User: What is the target, and where does the binder sit on it?

Target sequence: MRVELKIDPACQEPCAVINAARLTPNLQAAISLLEKEGEKNVFPAQRDGKTYLIEPDAIEIIRTEGRELALYDRQKRRFLLNRPLYELEKQLGKNFVRISKSALVSIRRISHVEASFNGTMELVMKNGVEEVITRSYRQQFKQRLGV

Starting minibinder: DKALEELRERVNNLILRLQVKILTLSEEAKDIGSKELEKLVRKLSDEARRLARRFKKASSEEQYRALLDSSSALQKQYEEVEAKVEAAEEEAAQ

The two are predicted to dock like this:
């Protein structure tokens, strides 16, 4: 792997771009170190063989899809994450709420909720993604809305 | 404009909270088994849905302020129906 470093006193924020066919454990470790250098809270996510650094404000929903953990952004673009959901929940903090065993949503990006026949609430994100607030997470969801 | 976006977010949060409250009240009315209370809560649900549709189409400060007023009115209607549900729950417990 070739690495180039340019030091420019006019540069206000360090920036790194990694071009790779896939995210490897070694690249993941390198990204984690680069995140410690930055002041921003960012999330590496993969789409079409590239790694993007996603900011929390761009995230609408993170959910398990089969064996993968998917992130959907404001434009409903799908990215893959290589971290467990509980770590993402902890890092994302108060602006996100867990709505099931498998899904975490941005509170500000919720469009509306609807009734479900099962006694659960159906949640629709502003980007159009739909999910279910399961019964065991409903009280936590209400508390985060101040209801 | 930053002020307009803050107002829009206020309206969105208020409508979302009302939707969650009304859905909860609907479950309580069903648990009581009162068709009268279920009808009252259904009317609240219909009003909340209409508010959400108006909000989706809204883009001006005037429209958002009208939605704040409509949301406040629906909140008061919710409280009236909530009180009836609570009273019915206490009677069933006796």

Reply: The target is a LytTR family transcriptional regulator from Eisenbergiella, possibly just one domain of it. The site spans a strand from S111 to S116, nearby M121, and a helix carrying R138, K142 and L145. The 94-residue binder lays its first helix there, with L16, V20 and L23 against largely nonpolar surface. All structures and binding effects here come from a prediction model, not from laboratory measurement.

User: Binder E89, in helix 3, has no lasting contact with the target. What is the expected outcome of E89Q?

Reply: Binding is likely comparable to the starting design, which remains the baseline. Glutamine makes no steady contact either, so the charge here probably matters little.

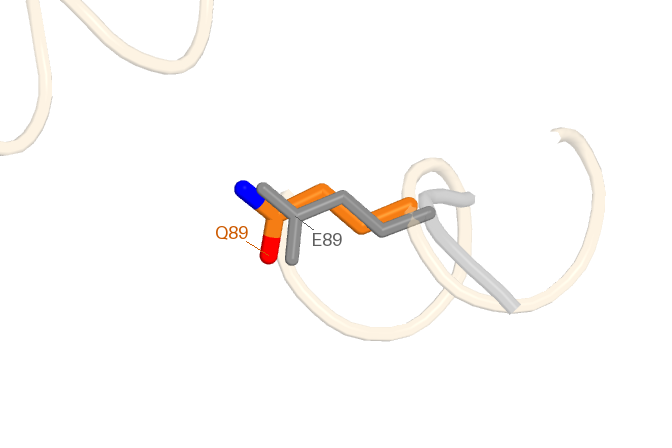
E89Q, with no target residue near enough to draw; close-ups show the old side chain in gray, the new in orange and target residues in blue. Here and below, any dashes link polar atoms that lie close in one sampled model; the discussion ignores those that don't recur across predictions.

User: Binder N12, in helix 1, grazes target I110, S111 and K126. If the baseline acquires N12H, which way does binding move?

Reply: Upward, by prediction, and this variant becomes the baseline. H12 hydrogen-bonds to the backbone of target I110 and S111, while binder E9 gains a salt bridge with target R108. Histidine's longer reach may bring its polar atoms within range of that backbone.

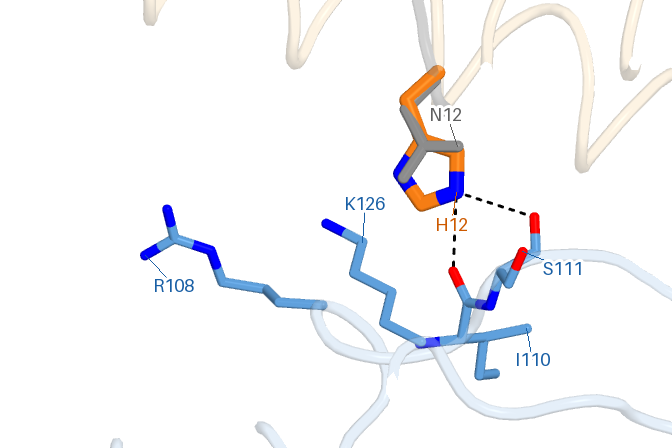
N12H beside target R108, I110, S111 and K126.

User: Tell me what S71G does to affinity. This binder serine, in helix 3, doesn't engage the target.

Reply: It leaves predicted affinity about unchanged, so S71 stays. Glycine doesn't engage it either. Elsewhere, binder H12 settles against target S111 and binder E9 loses its bridge to target R108, with no evident net effect.

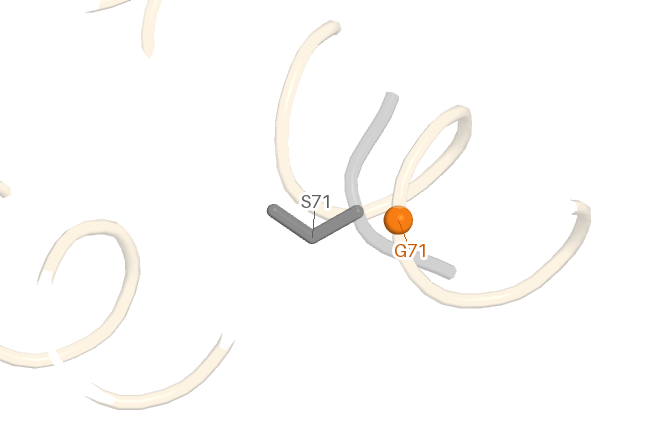
S71G, with no target residue close enough to show.

User: Binder R8, in helix 1, lies near the similarly charged target K126. How should R8K compare with the baseline?

Reply: Expected binding is comparable, and R8 is kept. Lysine has no steady target contact, while binder T24 now rests on target K142. The replacement is still positive, and any repulsion it relieves is presumably minor.

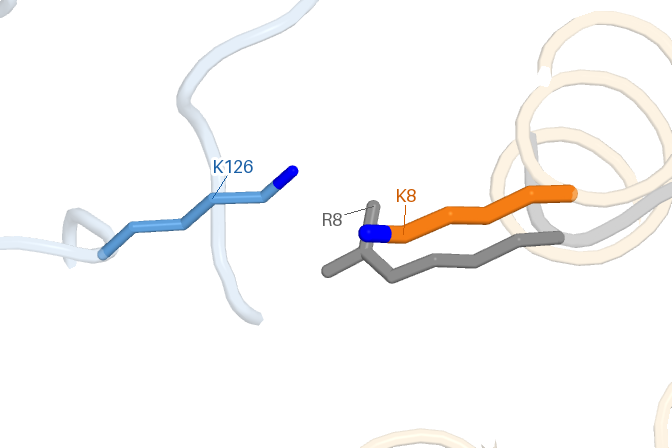
R8K near target K126.

User: Binder L23, in helix 1, lies against target V113, E114, A115 and M121. Where would L23H take binding?

Reply: Sharply downward in the prediction, so the baseline keeps leucine. The variant cannot be placed reliably on the target, leaving no new contacts to interpret. A plausible reason is that a rigid, polar ring fits poorly on this mostly nonpolar patch, where its nitrogens may lack hydrogen-bond partners.

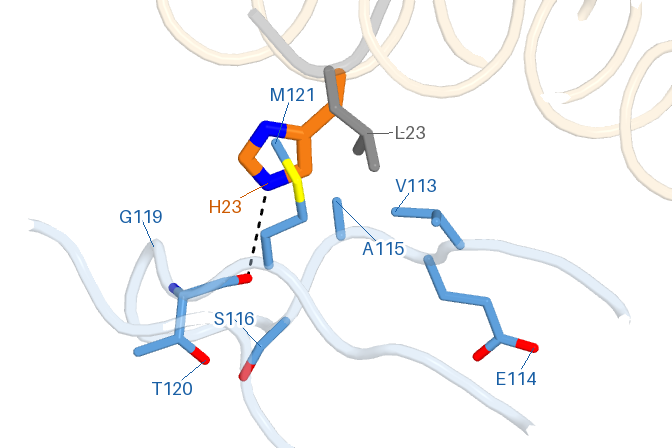
L23H among target V113, E114, A115 and M121.

User: In binder helix 1, E27 forms a salt bridge with target R138, and K30 has no stable partner on the target. What does E27M+K30R do to affinity?

Reply: It raises predicted affinity, and both replacements carry forward. M27 lies against target T120, M121 and R138, while R30 just brushes target G119. Binder E9 loses its bridge to target R108, and binder Q19 its hydrogen bond to the target's V113 backbone. Methionine's nonpolar contact may outweigh the lost polar links, though the two replacements aren't tested separately.

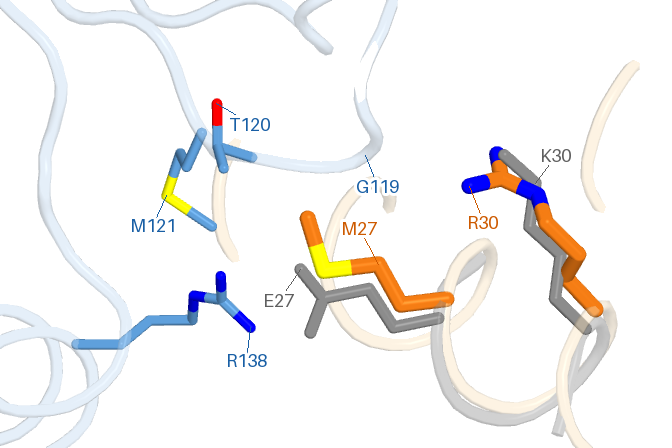
E27M+K30R with target G119, T120, M121 and R138.

User: What is expected from L23V, at the binder leucine that covers target V113, E114, A115 and M121?

Reply: Predicted binding improves, making this the baseline. Valine touches the same residues. Binder E9 regains its bridge to target R108, binder H12 leans on that arginine, and binder Q19 meets target H112. Meanwhile, binder H12 loses its hydrogen bond to target S111, and binder L16 leaves target H112. The smaller nonpolar side chain may let the helix seat more comfortably.

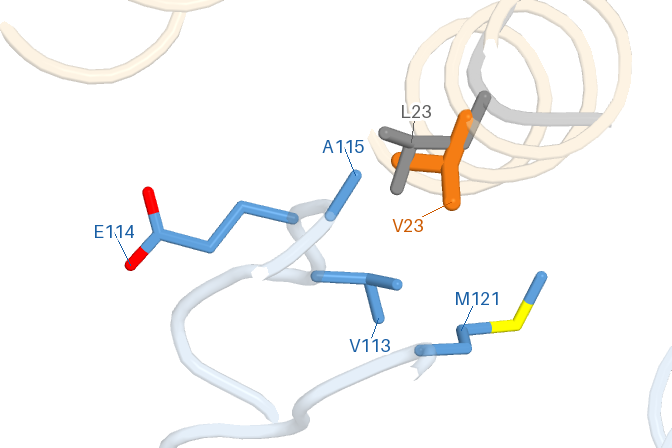
L23V against target V113, E114, A115 and M121.

User: In binder helix 1, E9 pairs with target R108, and M27 contacts target T120, M121 and R138. With E9K+M27I, which way would binding go?

Reply: Probably nowhere; the prediction stays flat, and neither replacement is kept. K9 has no steady target contact, I27 touches target G119 and M121, and binder R30 settles onto target G119. Binder H12 loses its links to target R108 and I110. Either these changes are minor, or gains and losses cancel.

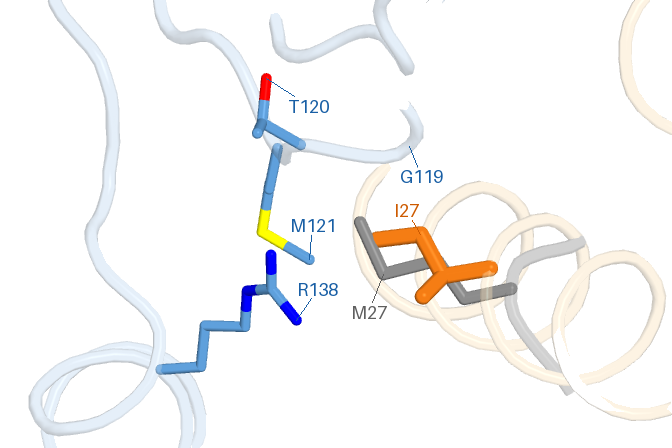
M27I with target G119, T120, M121 and R138.

User: Binder R42, in helix 2, makes no lasting target contact. How does R42K affect affinity?

Reply: Computed affinity is essentially unchanged, so R42 remains. Lysine keeps the charge and also stays off the target, which likely explains the result.

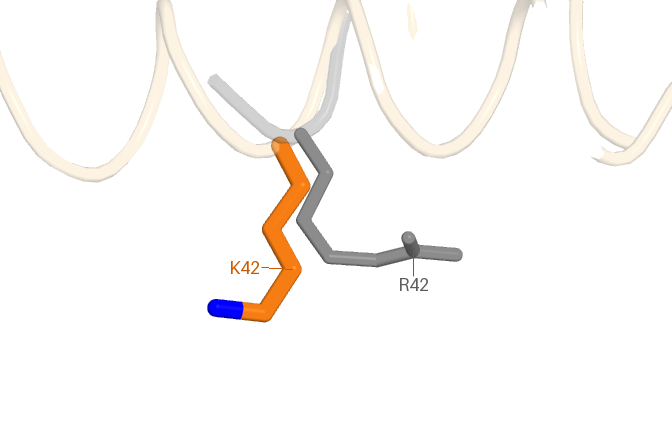
R42K, with no target residue within drawing range.

User: Binder T24, in helix 1, lightly touches target M121 and K142. Binder L4, in that helix, and E90, in helix 3, are off the interface. What is the outlook for L4V+T24E+E90R?

Reply: Binding is predicted to improve, and all three join the baseline. E24 lies against target K142 and forms a salt bridge with it, though binder V20 loses contact with target K142 and V147. V4 and R90 remain off the interface. The new charge pair is the likeliest explanation, but no variant isolates it.

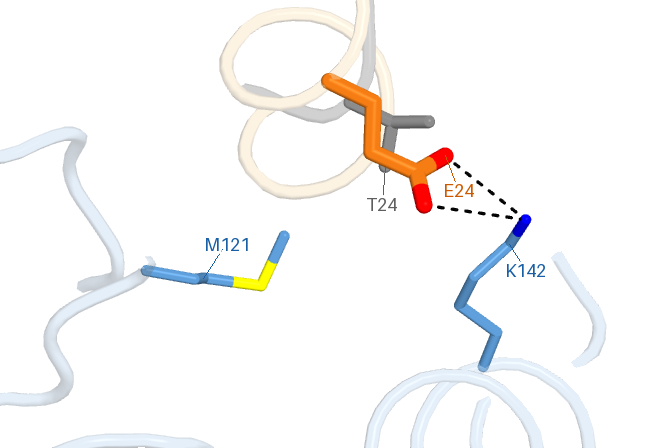
T24E beside target M121 and K142.

User: Binder N13, in helix 1, only skims target I107. If it becomes N13M, where does binding move?

Reply: It stays about level in the model, and N13 is retained. Methionine makes fuller contact with target I107 and reaches target L145. The contacts don't explain why that brings no gain.

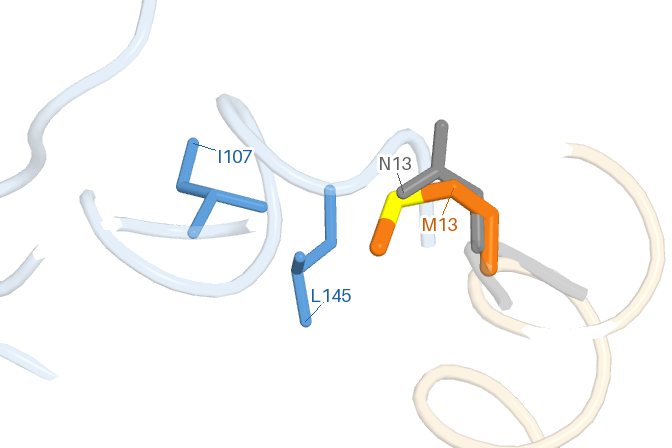
N13M near target I107 and L145.

User: Binder E91, in helix 3, has no steady hold on the target. What does E91A do to affinity?

Reply: It leaves modelled affinity much the same, and the baseline stands. Alanine makes no steady contact either, suggesting this side chain contributes little to the interface.

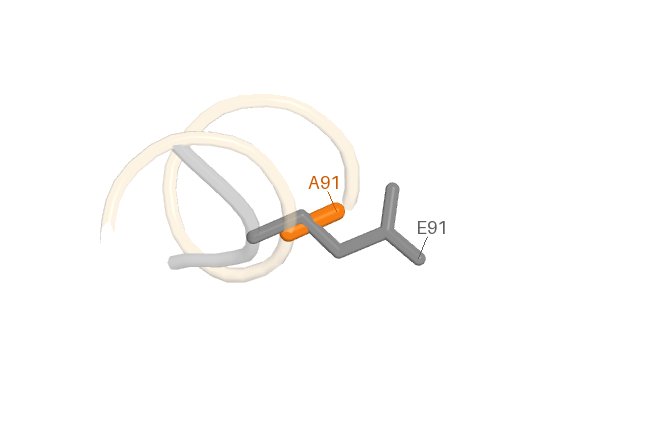
E91A, with no target residue near enough to appear.

User: Binder K21, in helix 1, rests on target V147. How is K21L expected to fare?

Reply: Binding is likely improved, according to the prediction, and L21 enters the baseline. Leucine lies against target K142, perhaps suiting the hydrocarbon stretch of that lysine. Binder N13, L16 and Q19 gain contact with target L145, H112 and V113, respectively. Binder R17 loses its hydrogen bond to the target's L145 backbone, binder V23 leaves target V113, and binder E24 keeps only its salt bridge to target K142. The benefit may therefore come partly from this wider adjustment.

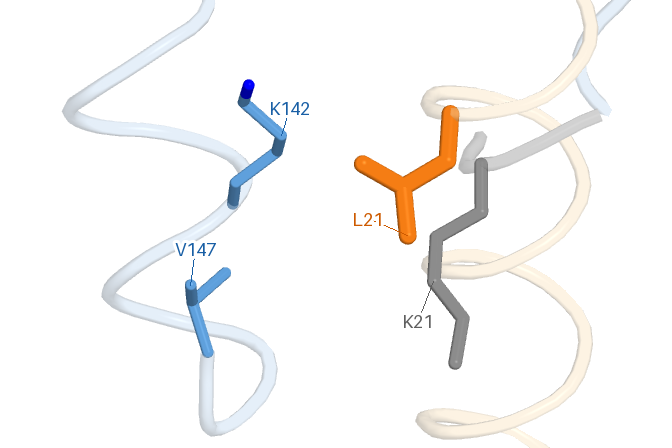
K21L with target K142 and V147.

User: Binder V23 now touches target E114, A115 and M121. Which direction would V23F push binding?

Reply: Downward, the model predicts, so valine stays. Phenylalanine reaches target A115, G119, T120, M121 and R138, but binder M27 loses target T120 and M121, and binder Q19 loses target H112. Binder N13 gains a hydrogen bond to the target's L145 backbone, and binder L14 meets target V147. The bulky ring probably competes with M27 for space and shifts the helix.

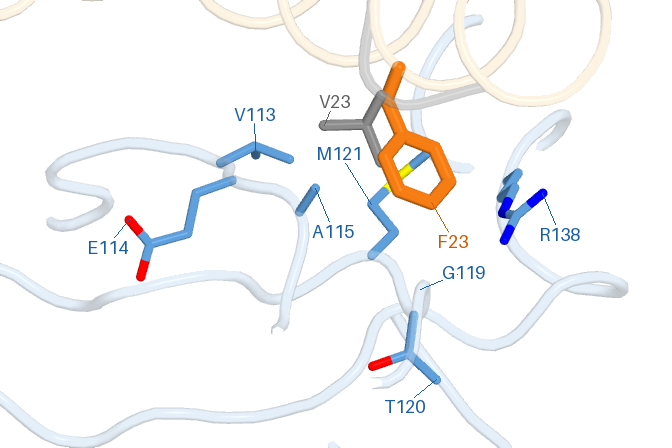
V23F among target A115, G119, T120, M121 and R138.

User: Binder K43, in helix 2, doesn't engage the target. Tell me what K43S does to affinity.

Reply: Predicted affinity is about unchanged, and K43 stays. Serine is also out of steady contact, so the lost charge probably has little bearing on the site.

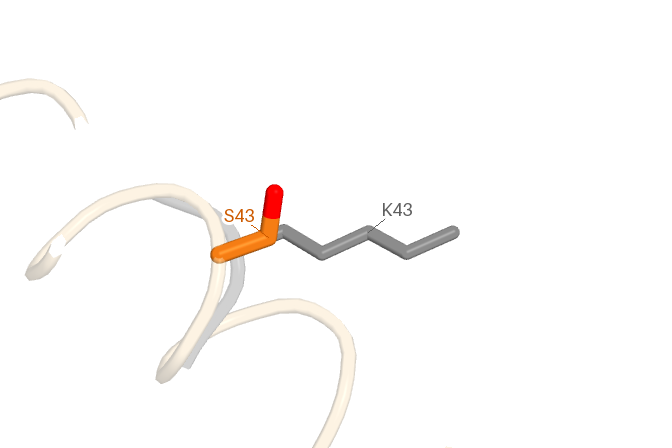
K43S, with no target residue close enough to draw.

User: Which design comes out best overall?

Reply: The one carrying L4V+N12H+K21L+L23V+T24E+E27M+K30R+E90R. Its predicted binding is far better than the starting design's, and its interface is modelled with confidence.

Its sequence: DKAVEELRERVHNLILRLQVLIVELSMEARDIGSKELEKLVRKLSDEARRLARRFKKASSEEQYRALLDSSSALQKQYEEVEAKVEAAEREAAQ

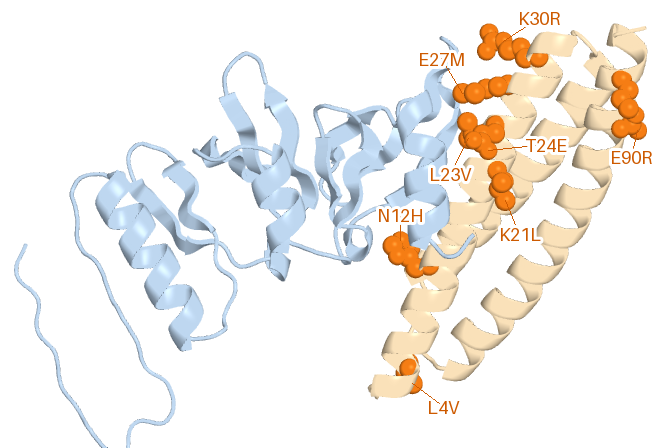
The whole final complex, with the target pale blue, the binder pale orange and side chains that differ from the start as orange spheres.

User: What does this target want from a binder?

Reply: The predictions favor one helix with a nonpolar center and polar edges. Binder L16 and V20 together cover target I110, H112, V113, M121, F141, K142 and L145. Binder N13 and R17 lie against target L145, and binder Q19 hydrogen-bonds to the target's V113 backbone. Of these, only position 13 is varied, so the others' importance is inferred from contacts.

At binder position 23, the predictions favor a compact nonpolar side chain, valine over leucine. They also favor histidine at 12, reaching the target's I110 backbone, and leucine at 21, against target K142. Glutamate at 24, pairing with that lysine, and methionine at 27, over target T120, M121 and R138, look suitable, though each arrives with other replacements. The salt bridge from binder E9 to target R108 seems dispensable, and the single replacements in helices 2 and 3 make little predicted difference.

What the predictions warn against is a ring at binder position 23: bulky phenylalanine lowers expected binding, and polar histidine lowers it sharply.